Biochemist: The target is a DUF1439 domain-containing protein from Lysobacter sp., with this sequence: MTGTRRAFLRSAALFSVAVYLSGCATLNAASALLGNQLVFSTPQLQEYLDRHYPRRYDAAGGLVDLTVSQPQISIPPDSSRLHLDFDVGIDGLGMRSDRHTGHFAITSGLRYDTRSHALYLEEPELESVQLPLLGDRMTTTGRELINGWLRDYARNEPVYRLEQRMLDTLGSRRVSGTLIQDGRVVIKLDR

The starting design is a 65-residue minibinder: NEEEERRKEIIERLIRMKERLEREYRRLAKRIKENGGSEALKKELHKVEQDMYIVSFLILILENQ

Here is the predicted structure of the unmutated complex.
Amino acid sequence: MTGTRRAFLRSAALFSVAVYLSGCATLNAASALLGNQLVFSTPQLQEYLDRHYPRRYDAAGGLVDLTVSQPQISIPPDSSRLHLDFDVGIDGLGMRSDRHTGHFAITSGLRYDTRSHALYLEEPELESVQLPLLGDRMTTTGRELINGWLRDYARNEPVYRLEQRMLDTLGSRRVSGTLIQDGRVVIKLDR
Amino acid sequence: NEEEERRKEIIERLIRMKERLEREYRRLAKRIKENGGSEALKKELHKVEQDMYIVSFLILILENQ
Repeated sequence: MTGTRRAFLRSAALFSVAVYLSGCATLNAASALLGNQLVFSTPQLQEYLDRHYPRRYDAAGGLVDLTVSQPQISIPPDSSRLHLDFDVGIDGLGMRSDRHTGHFAITSGLRYDTRSHALYLEEPELESVQLPLLGDRMTTTGRELINGWLRDYARNEPVYRLEQRMLDTLGSRRVSGTLIQDGRVVIKLDR
Repeated sequence: NEEEERRKEIIERLIRMKERLEREYRRLAKRIKENGGSEALKKELHKVEQDMYIVSFLILILENQ
């Protein structure tokens, strides 16, 4: 799985990047030229997530591995926040991810980071969680620990990264703001 | 029984890991405060914070079984 996945991802990533740049860059370049905005739809964010997940994390000093998988992003039509569902599997300490996977639903804002040219979650909050190990017994302490983990994870893991071709299209314009509107992500540009 | 004893051993191991992570957190935070944080030091602190949340959550799960 991992060896085949890695080889497939390298080949698919090169092909997908070429195809993506042609389609996505054309649409976003038109927006940048006409409205001083970059507009990203849910499918564009979803395709980025599909390319970069599942991800495996060595955790707890090597005692477990966490696998974050199947991220599904949505933006409700009247919401200023996105919704993200995903799974976290645990391997180690007698646990196996095929039987020990939690399902998480969160809401979040978005921020643009000018240094990395990427969109990150902003102020993510746990909306619901289903854990096979705890069932309906999630405590206040447990929710606080998950929210702490989410906030730290969000600071360091992008949900979208602008590619060099898009950056070249923007030229010297700077990002002045990011908002979620009408089921889309809008990055506003300065003149 | 044997499973209960194993569970207790795992919890004890996690508690020791948590104590180690707390010491490392304080050490890194002090270095960042005194010398300014390089990107490498900030990433190291981030990893320690993640592990502290995860270890604390694992202890909670195992204590409630």

Where do they meet?

Structural biologist: The binder's second helix lies across a largely nonpolar site, between the target's strand residues Ala59, Val64 and Leu66 and its helical residues Leu145, Ile146 and Trp149. The target's Asp152 and Asn156 form a polar edge. Every structure and binding effect we discuss is computed, not measured.

Biochemist: The starting design is our baseline. The first variant changes isoleucine 54 to tyrosine and asparagine 64 to methionine. Ile54 packs against the target's Ala59, Leu66 and Trp149, while Asn64 only grazes its Leu134 and Arg137. Is the pair neutral for binding?

Structural biologist: No, it's predicted to be very detrimental, and no reliable complex emerges. Tyrosine may be too bulky for that space, though the substitutions aren't tested separately.

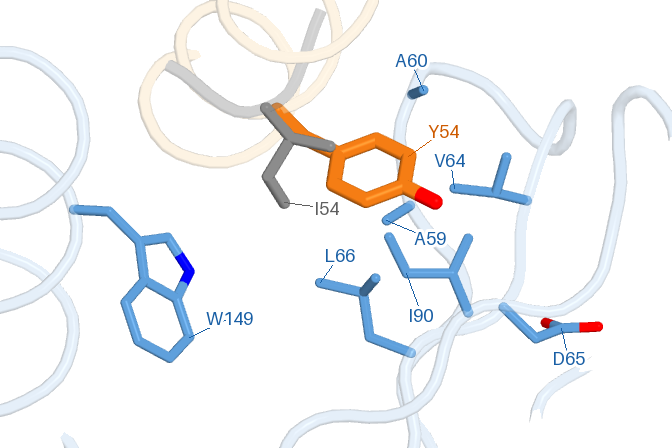
Isoleucine 54 to tyrosine, overlaid on the baseline pose near the target's Ala59, Leu66 and Trp149, with the old side chain gray, the new one orange and target residues blue. Here and below, any dashes link polar atoms that lie close in one sampled model; only those that persist from model to model count as bonds in the text.

Biochemist: How do leucine 58 to isoleucine and asparagine 64 to serine alter the interaction? Leu58 rests on the target's Val64, and Asn64 is peripheral.

Structural biologist: The predicted interaction is greatly diminished, with no trustworthy placement of the binder. Isoleucine's branch near the backbone might fit poorly, but this variant and the previous one both lose Asn64, so that could matter too.

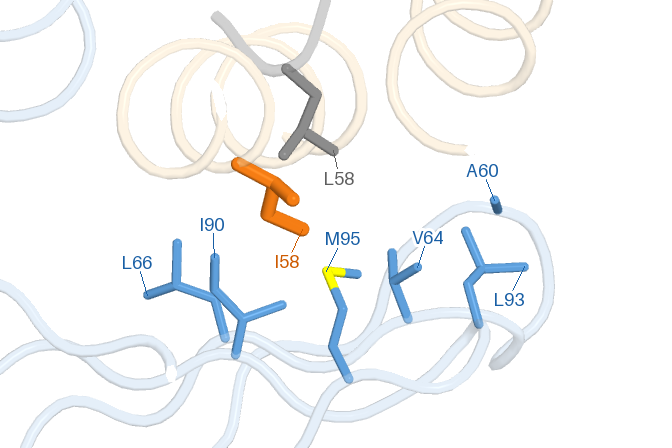
Leucine 58 to isoleucine, near the target's Val64, Leu66 and Ile90.

Biochemist: The binder's Gln50 hydrogen-bonds to the target's Trp149 and Asp152. Is the glutamine 50 to isoleucine variant predicted to bind more strongly?

Structural biologist: No, it appears comparable. Isoleucine gives up those bonds but still touches Asp152. Perhaps they gain little over hydrogen bonds to water.

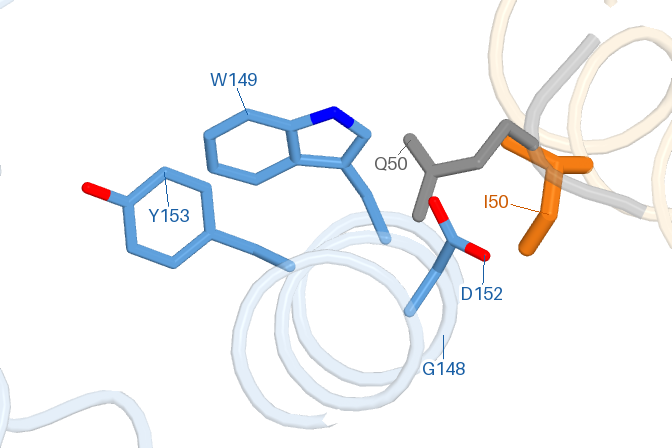
Glutamine 50 to isoleucine, beside the target's Trp149 and Asp152.

Biochemist: Does isoleucine 54 to alanine, at the contact with the target's Ala59, Leu66 and Trp149, weaken or strengthen the association?

Structural biologist: It weakens it in the model. Alanine trades those partners for the target's Val64, and the binder's Gln50 loses its hold on Trp149. A methyl group probably leaves the space underfilled.

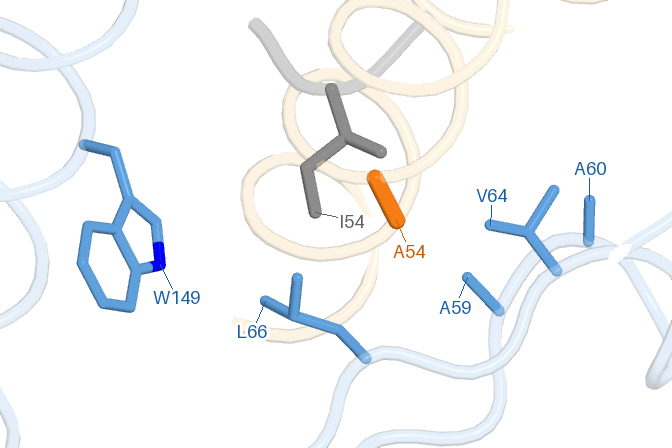
Isoleucine 54 to alanine, among the target's Ala59, Val64, Leu66 and Trp149.

Biochemist: Consider phenylalanine 57 to histidine with isoleucine 61 to leucine. Phe57 sits among the target's Leu131, Met138, Gly142, Leu145 and Ile146, and Ile61 meets its Leu133 and Leu134. Is that a neutral change?

Structural biologist: No, it's predicted to be severely detrimental, leaving no dependable bound structure. A polar ring in that greasy pocket is a plausible cause, although the leucine may contribute.

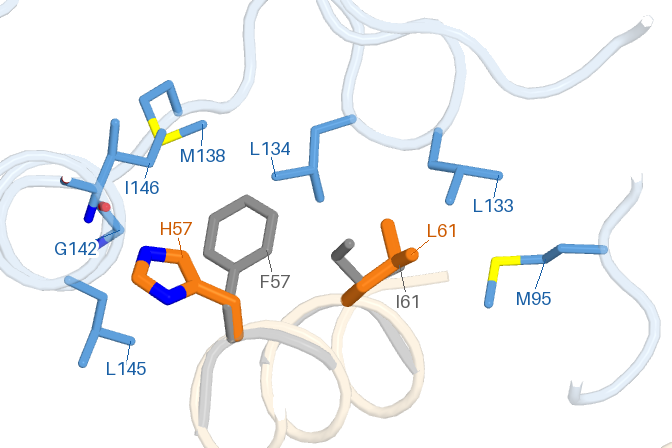
Phenylalanine 57 to histidine and isoleucine 61 to leucine, overlaid on the baseline pose near the target's Leu133, Leu134, Leu145 and Ile146.

Biochemist: What about glutamate 49 to threonine with leucine 60 to phenylalanine? Glu49 forms a salt bridge with the target's Arg155 but lies near its negative Asp152. Leu60 only brushes the target's Thr139, Gly142 and Leu145.

Structural biologist: The modelled interaction is enhanced, and this becomes the baseline. Thr49 rests against Asp152, while Phe60 spreads over the target's Leu134, Met138, Thr139, Thr141 and Gly142. Relieved repulsion, added burial or both may outweigh the lost salt bridge.

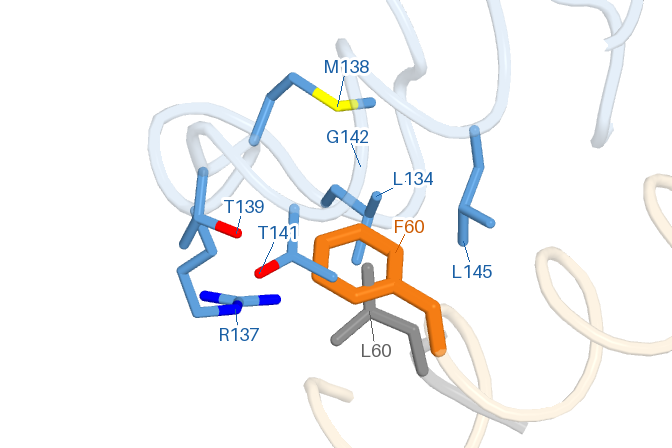
Leucine 60 to phenylalanine, against the target's Leu134, Met138, Thr141 and Gly142.

Biochemist: The binder's Lys47 hydrogen-bonds to the backbone of the target's Asp58, and its Tyr53 covers the target's Leu145, Gly148 and Trp149. Do lysine 47 to arginine and tyrosine 53 to isoleucine give stronger predicted binding?

Structural biologist: No, binding appears much weaker. Arg47 finds no stable partner, and Ile53 keeps only Trp149. A flat ring probably suits the surface over a glycine better, but either substitution could be responsible.

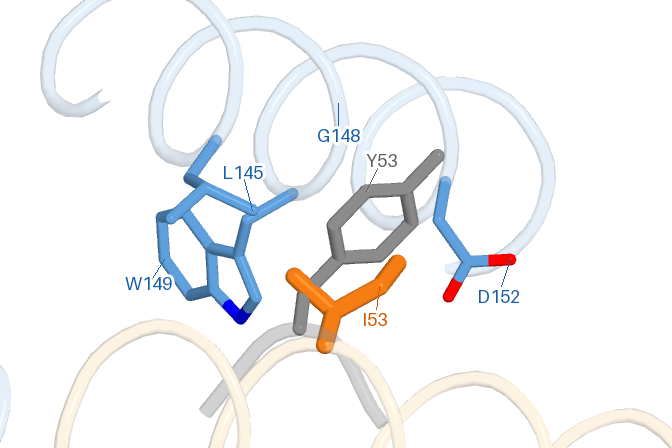
Tyrosine 53 to isoleucine, near the target's Leu145, Gly148 and Trp149.

Biochemist: Does phenylalanine 57 to tyrosine, in the pocket by the target's Met138, Leu145 and Ile146, weaken or strengthen the association?

Structural biologist: It weakens it sharply in the prediction. Of the original partners, only the target's Leu131 and Ile146 remain. The hydroxyl finds no hydrogen bond to the target and probably displaces the ring.

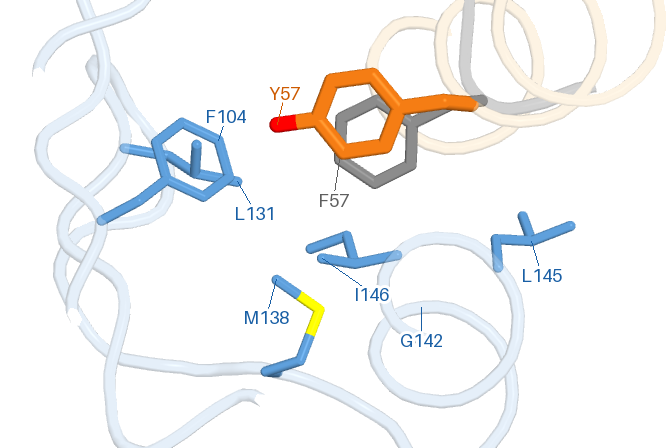
Phenylalanine 57 to tyrosine, among the target's Leu131, Met138, Leu145 and Ile146.

Biochemist: Are lysine 47 to asparagine and aspartate 51 to glutamate neutral together? Lys47 bonds to the target's Asp58 backbone, and Asp51 to the target's Tyr57.

Structural biologist: Yes, neutral as computed, so the baseline stays. Asn47 has no lasting contact, while Glu51 touches the target's Ala59 and hydrogen-bonds to its Ala60 backbone. Unless the effects cancel, Lys47's bond is dispensable, which casts suspicion on losing Tyr53 earlier.

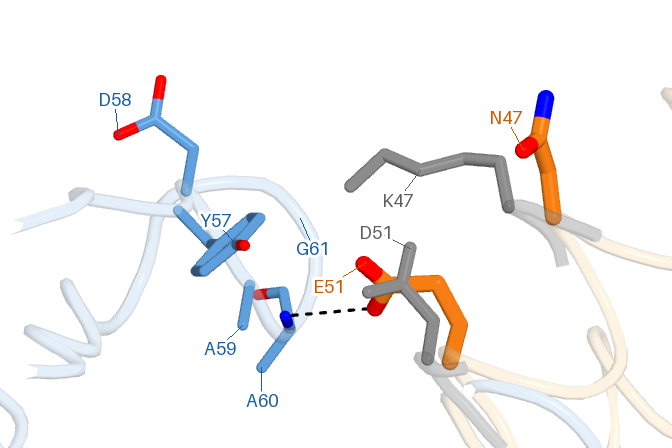
Lysine 47 to asparagine and aspartate 51 to glutamate, beside the target's Tyr57, Asp58, Ala59 and Ala60.

Biochemist: How do glutamine 50 to alanine and glutamine 65 to tryptophan affect the interaction? Gln50 bonds to the target's Trp149 and Asp152, and the terminal Gln65 skims its Leu133 and Arg137.

Structural biologist: It's predicted to be diminished. Ala50 touches the target's Tyr153 instead, Trp65 lies on its Met95 and Leu133, and the binder's His46 loses a hydrogen bond to Asp152. Since isoleucine is tolerated at 50, lost bulk may matter more than lost polarity, or the tryptophan may be at fault.

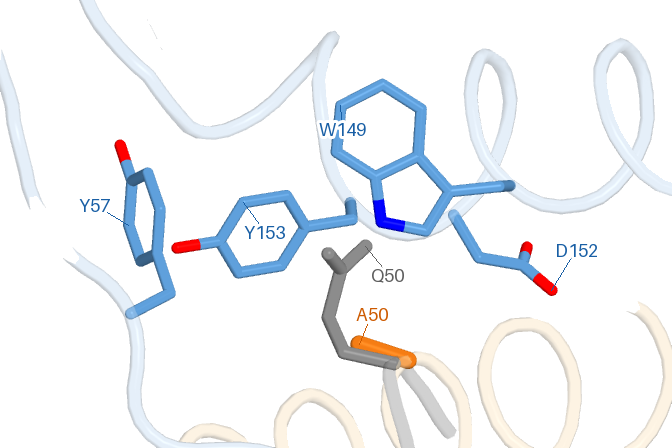
Glutamine 50 to alanine, near the target's Trp149, Asp152 and Tyr153.

Biochemist: Is phenylalanine 57 to glutamate, amid the target's Leu131, Met138, Leu145 and Ile146, predicted to bind more strongly?

Structural biologist: No, it appears to bind far more weakly, with no convincing docked arrangement. Burying a charge without a partner is costly, which likely explains it.

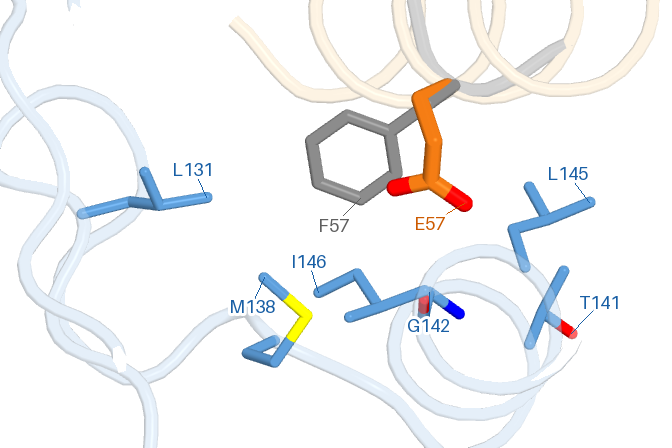
Phenylalanine 57 to glutamate, overlaid on the baseline pose among the target's Leu131, Met138, Leu145 and Ile146.

Biochemist: The binder's Phe60 covers the target's Leu134, Met138, Thr139, Thr141 and Gly142. Does phenylalanine 60 to tryptophan weaken or strengthen the association?

Structural biologist: It does neither in the model, so we keep phenylalanine. Tryptophan holds the same partners and adds a hydrogen bond to Thr139. The patch seems to accept a larger ring without rewarding it.

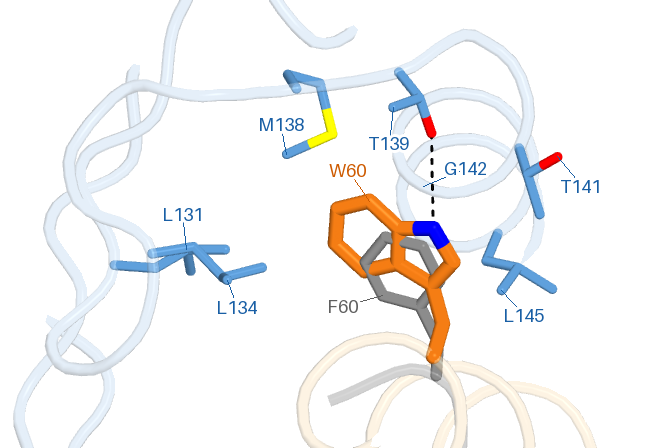
Phenylalanine 60 to tryptophan, against the target's Leu134, Met138 and Thr139.

Biochemist: The binder's Ser56 touches the target's Leu145. Is serine 56 to alanine neutral?

Structural biologist: No, it's predicted to be beneficial, and it joins the baseline. Alanine touches the same leucine, so the contacts don't explain the gain. It may help by favoring the helix and removing a hydroxyl from a nonpolar surface.

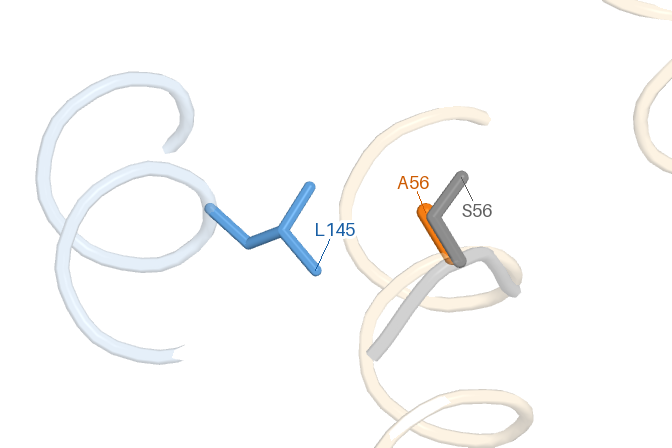
Serine 56 to alanine, beside the target's Leu145.

Biochemist: What do isoleucine 61 to aspartate and glutamine 65 to methionine do? Ile61 leans on the target's Leu133, and Gln65 lightly touches its Leu133, Leu134 and Arg137.

Structural biologist: They diminish the computed interaction. Asp61 lies against Leu133 and Leu134, and Met65 against Leu133. Contact persists, but a carboxylate beside leucines is probably unfavorable. The methionine's share is unknown.

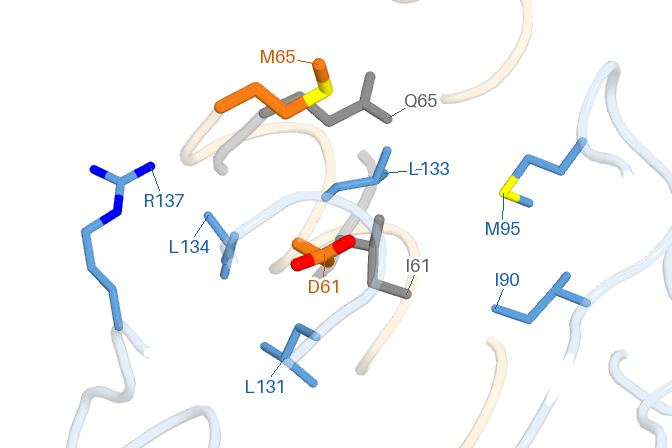
Isoleucine 61 to aspartate and glutamine 65 to methionine, near the target's Leu133, Leu134 and Arg137.

Biochemist: Take phenylalanine 57 to methionine, where the ring meets the target's Leu131, Met138, Gly142, Leu145 and Ile146. Is stronger binding expected?

Structural biologist: No, it appears weaker, though the drop is milder than with tyrosine or glutamate. Methionine retains only Leu145 and Ile146. The pocket seems to need phenylalanine's shape as well as its nonpolar character.

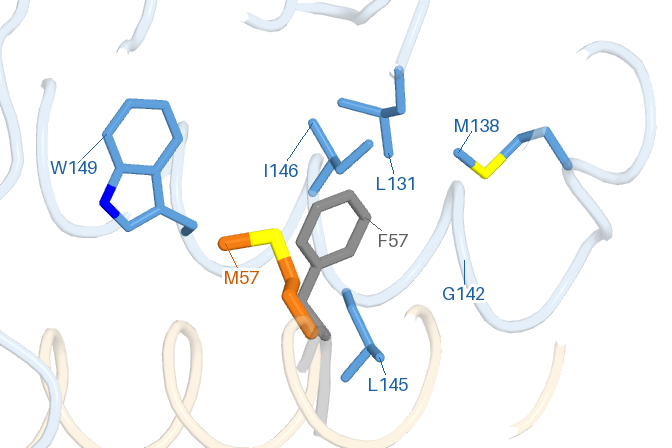
Phenylalanine 57 to methionine, among the target's Met138, Leu145 and Ile146.

Biochemist: Does glutamine 50 to glutamate weaken or strengthen the association? The glutamine still hydrogen-bonds to the target's Trp149 and Asp152.

Structural biologist: Neither, by prediction, so glutamine stays. Glu50 loses those bonds, meets the target's Tyr57 and sits near its like-charged Glu157. Again the bonds look expendable.

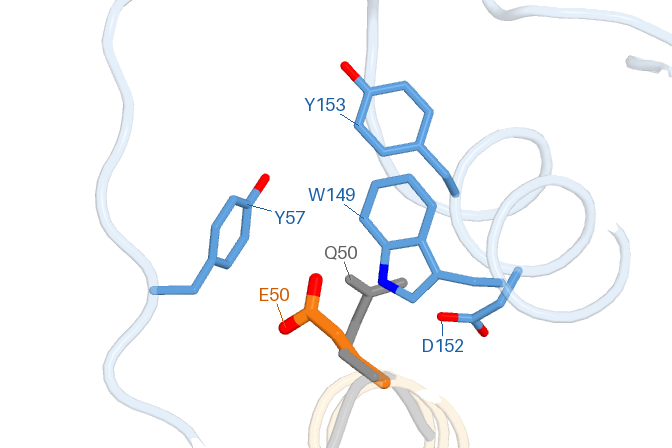
Glutamine 50 to glutamate, near the target's Tyr57, Trp149 and Asp152.

Biochemist: Is aspartate 51 to glutamate with leucine 58 to phenylalanine neutral? Asp51 now hardly reaches the target's Asp58, Ala59 and Ala60, and Leu58 contacts its Val64.

Structural biologist: No, the pair is predicted to be beneficial and becomes the baseline. Glu51 touches Ala59 and hydrogen-bonds to the Ala60 backbone. Phe58 keeps Val64 and reaches the target's Ile90, Gly92, Leu93 and Met95. Filling that nonpolar recess is a plausible reason, since the earlier Glu51 variant shows no gain, but neither substitution is isolated.

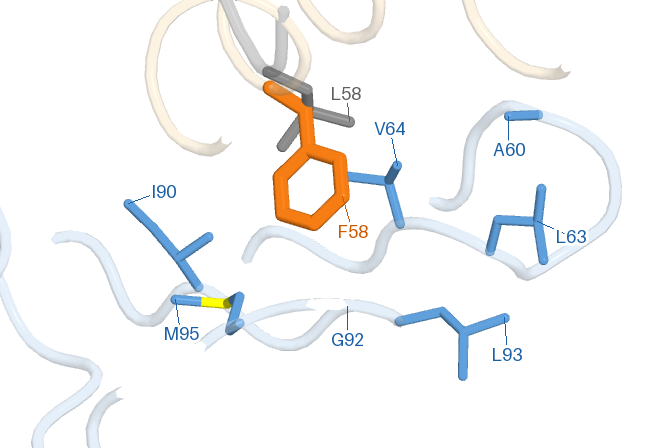
Leucine 58 to phenylalanine, among the target's Val64, Ile90, Gly92, Leu93 and Met95.

Biochemist: How do histidine 46 to phenylalanine and phenylalanine 58 to tyrosine alter the interaction? His46 hydrogen-bonds to the target's Asp152, Asn156 and Glu157, and Phe58 fills the recess by its Val64 and Ile90.

Structural biologist: The predicted interaction is diminished. Phe46 touches the same residues but cannot hydrogen-bond to them. Tyr58 keeps most of its packing and bonds to the backbone of the target's Gly92 and Leu93. Losing histidine's polar contacts may be the cost, though burying the hydroxyl could also hurt.

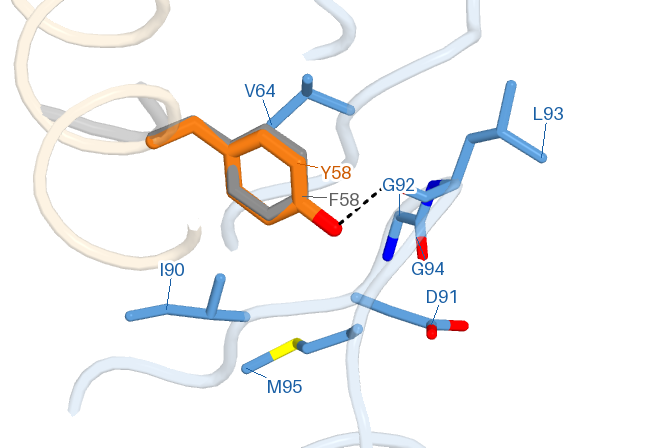
Phenylalanine 58 to tyrosine, near the target's Val64, Ile90, Gly92 and Leu93.

Biochemist: Which design comes out best overall?

Structural biologist: The one carrying Thr49, Glu51, Ala56, Phe58 and Phe60. Its interface is confidently modelled, and its predicted binding is far better than the starting design's. Its sequence is: NEEEERRKEIIERLIRMKERLEREYRRLAKRIKENGGSEALKKELHKVTQEMYIVAFFIFILENQ

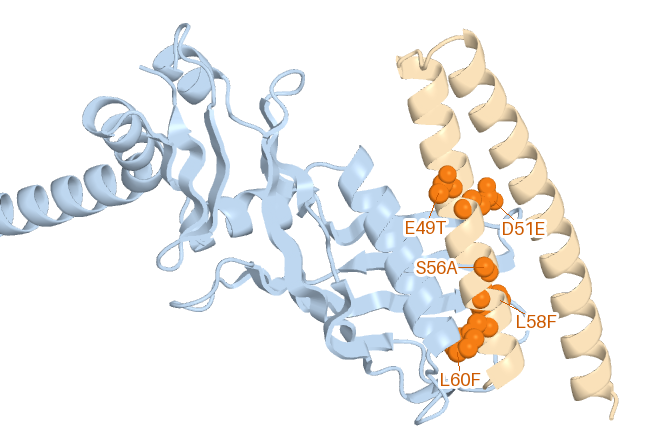
The final complex, with the target pale blue, the binder pale orange and side chains that differ from the start as orange spheres.

Biochemist: So what does this target want from a binder?

Structural biologist: The predictions favor a helix with a closely fitted nonpolar face. Binder position 57 is the clearest case, needing phenylalanine against the target's Met138, Leu145 and Ile146. Position 54 suits a medium-sized aliphatic side chain such as isoleucine, and 56 prefers alanine to serine.

Evidence from paired substitutions is less certain, but it favors tyrosine at 53 over the target's Gly148, phenylalanine at 58 by its Val64 and Ile90, a large aromatic ring at 60 and a nonpolar residue at 61. At the polar edges, it supports histidine at 46, uncharged threonine at 49 and glutamate at 51. Position 50 tolerates isoleucine or glutamate in place of glutamine.

The models argue against shrinking position 54, putting hydroxyls or charges into the pocket at 57, and assuming that an extra hydrogen bond will improve binding.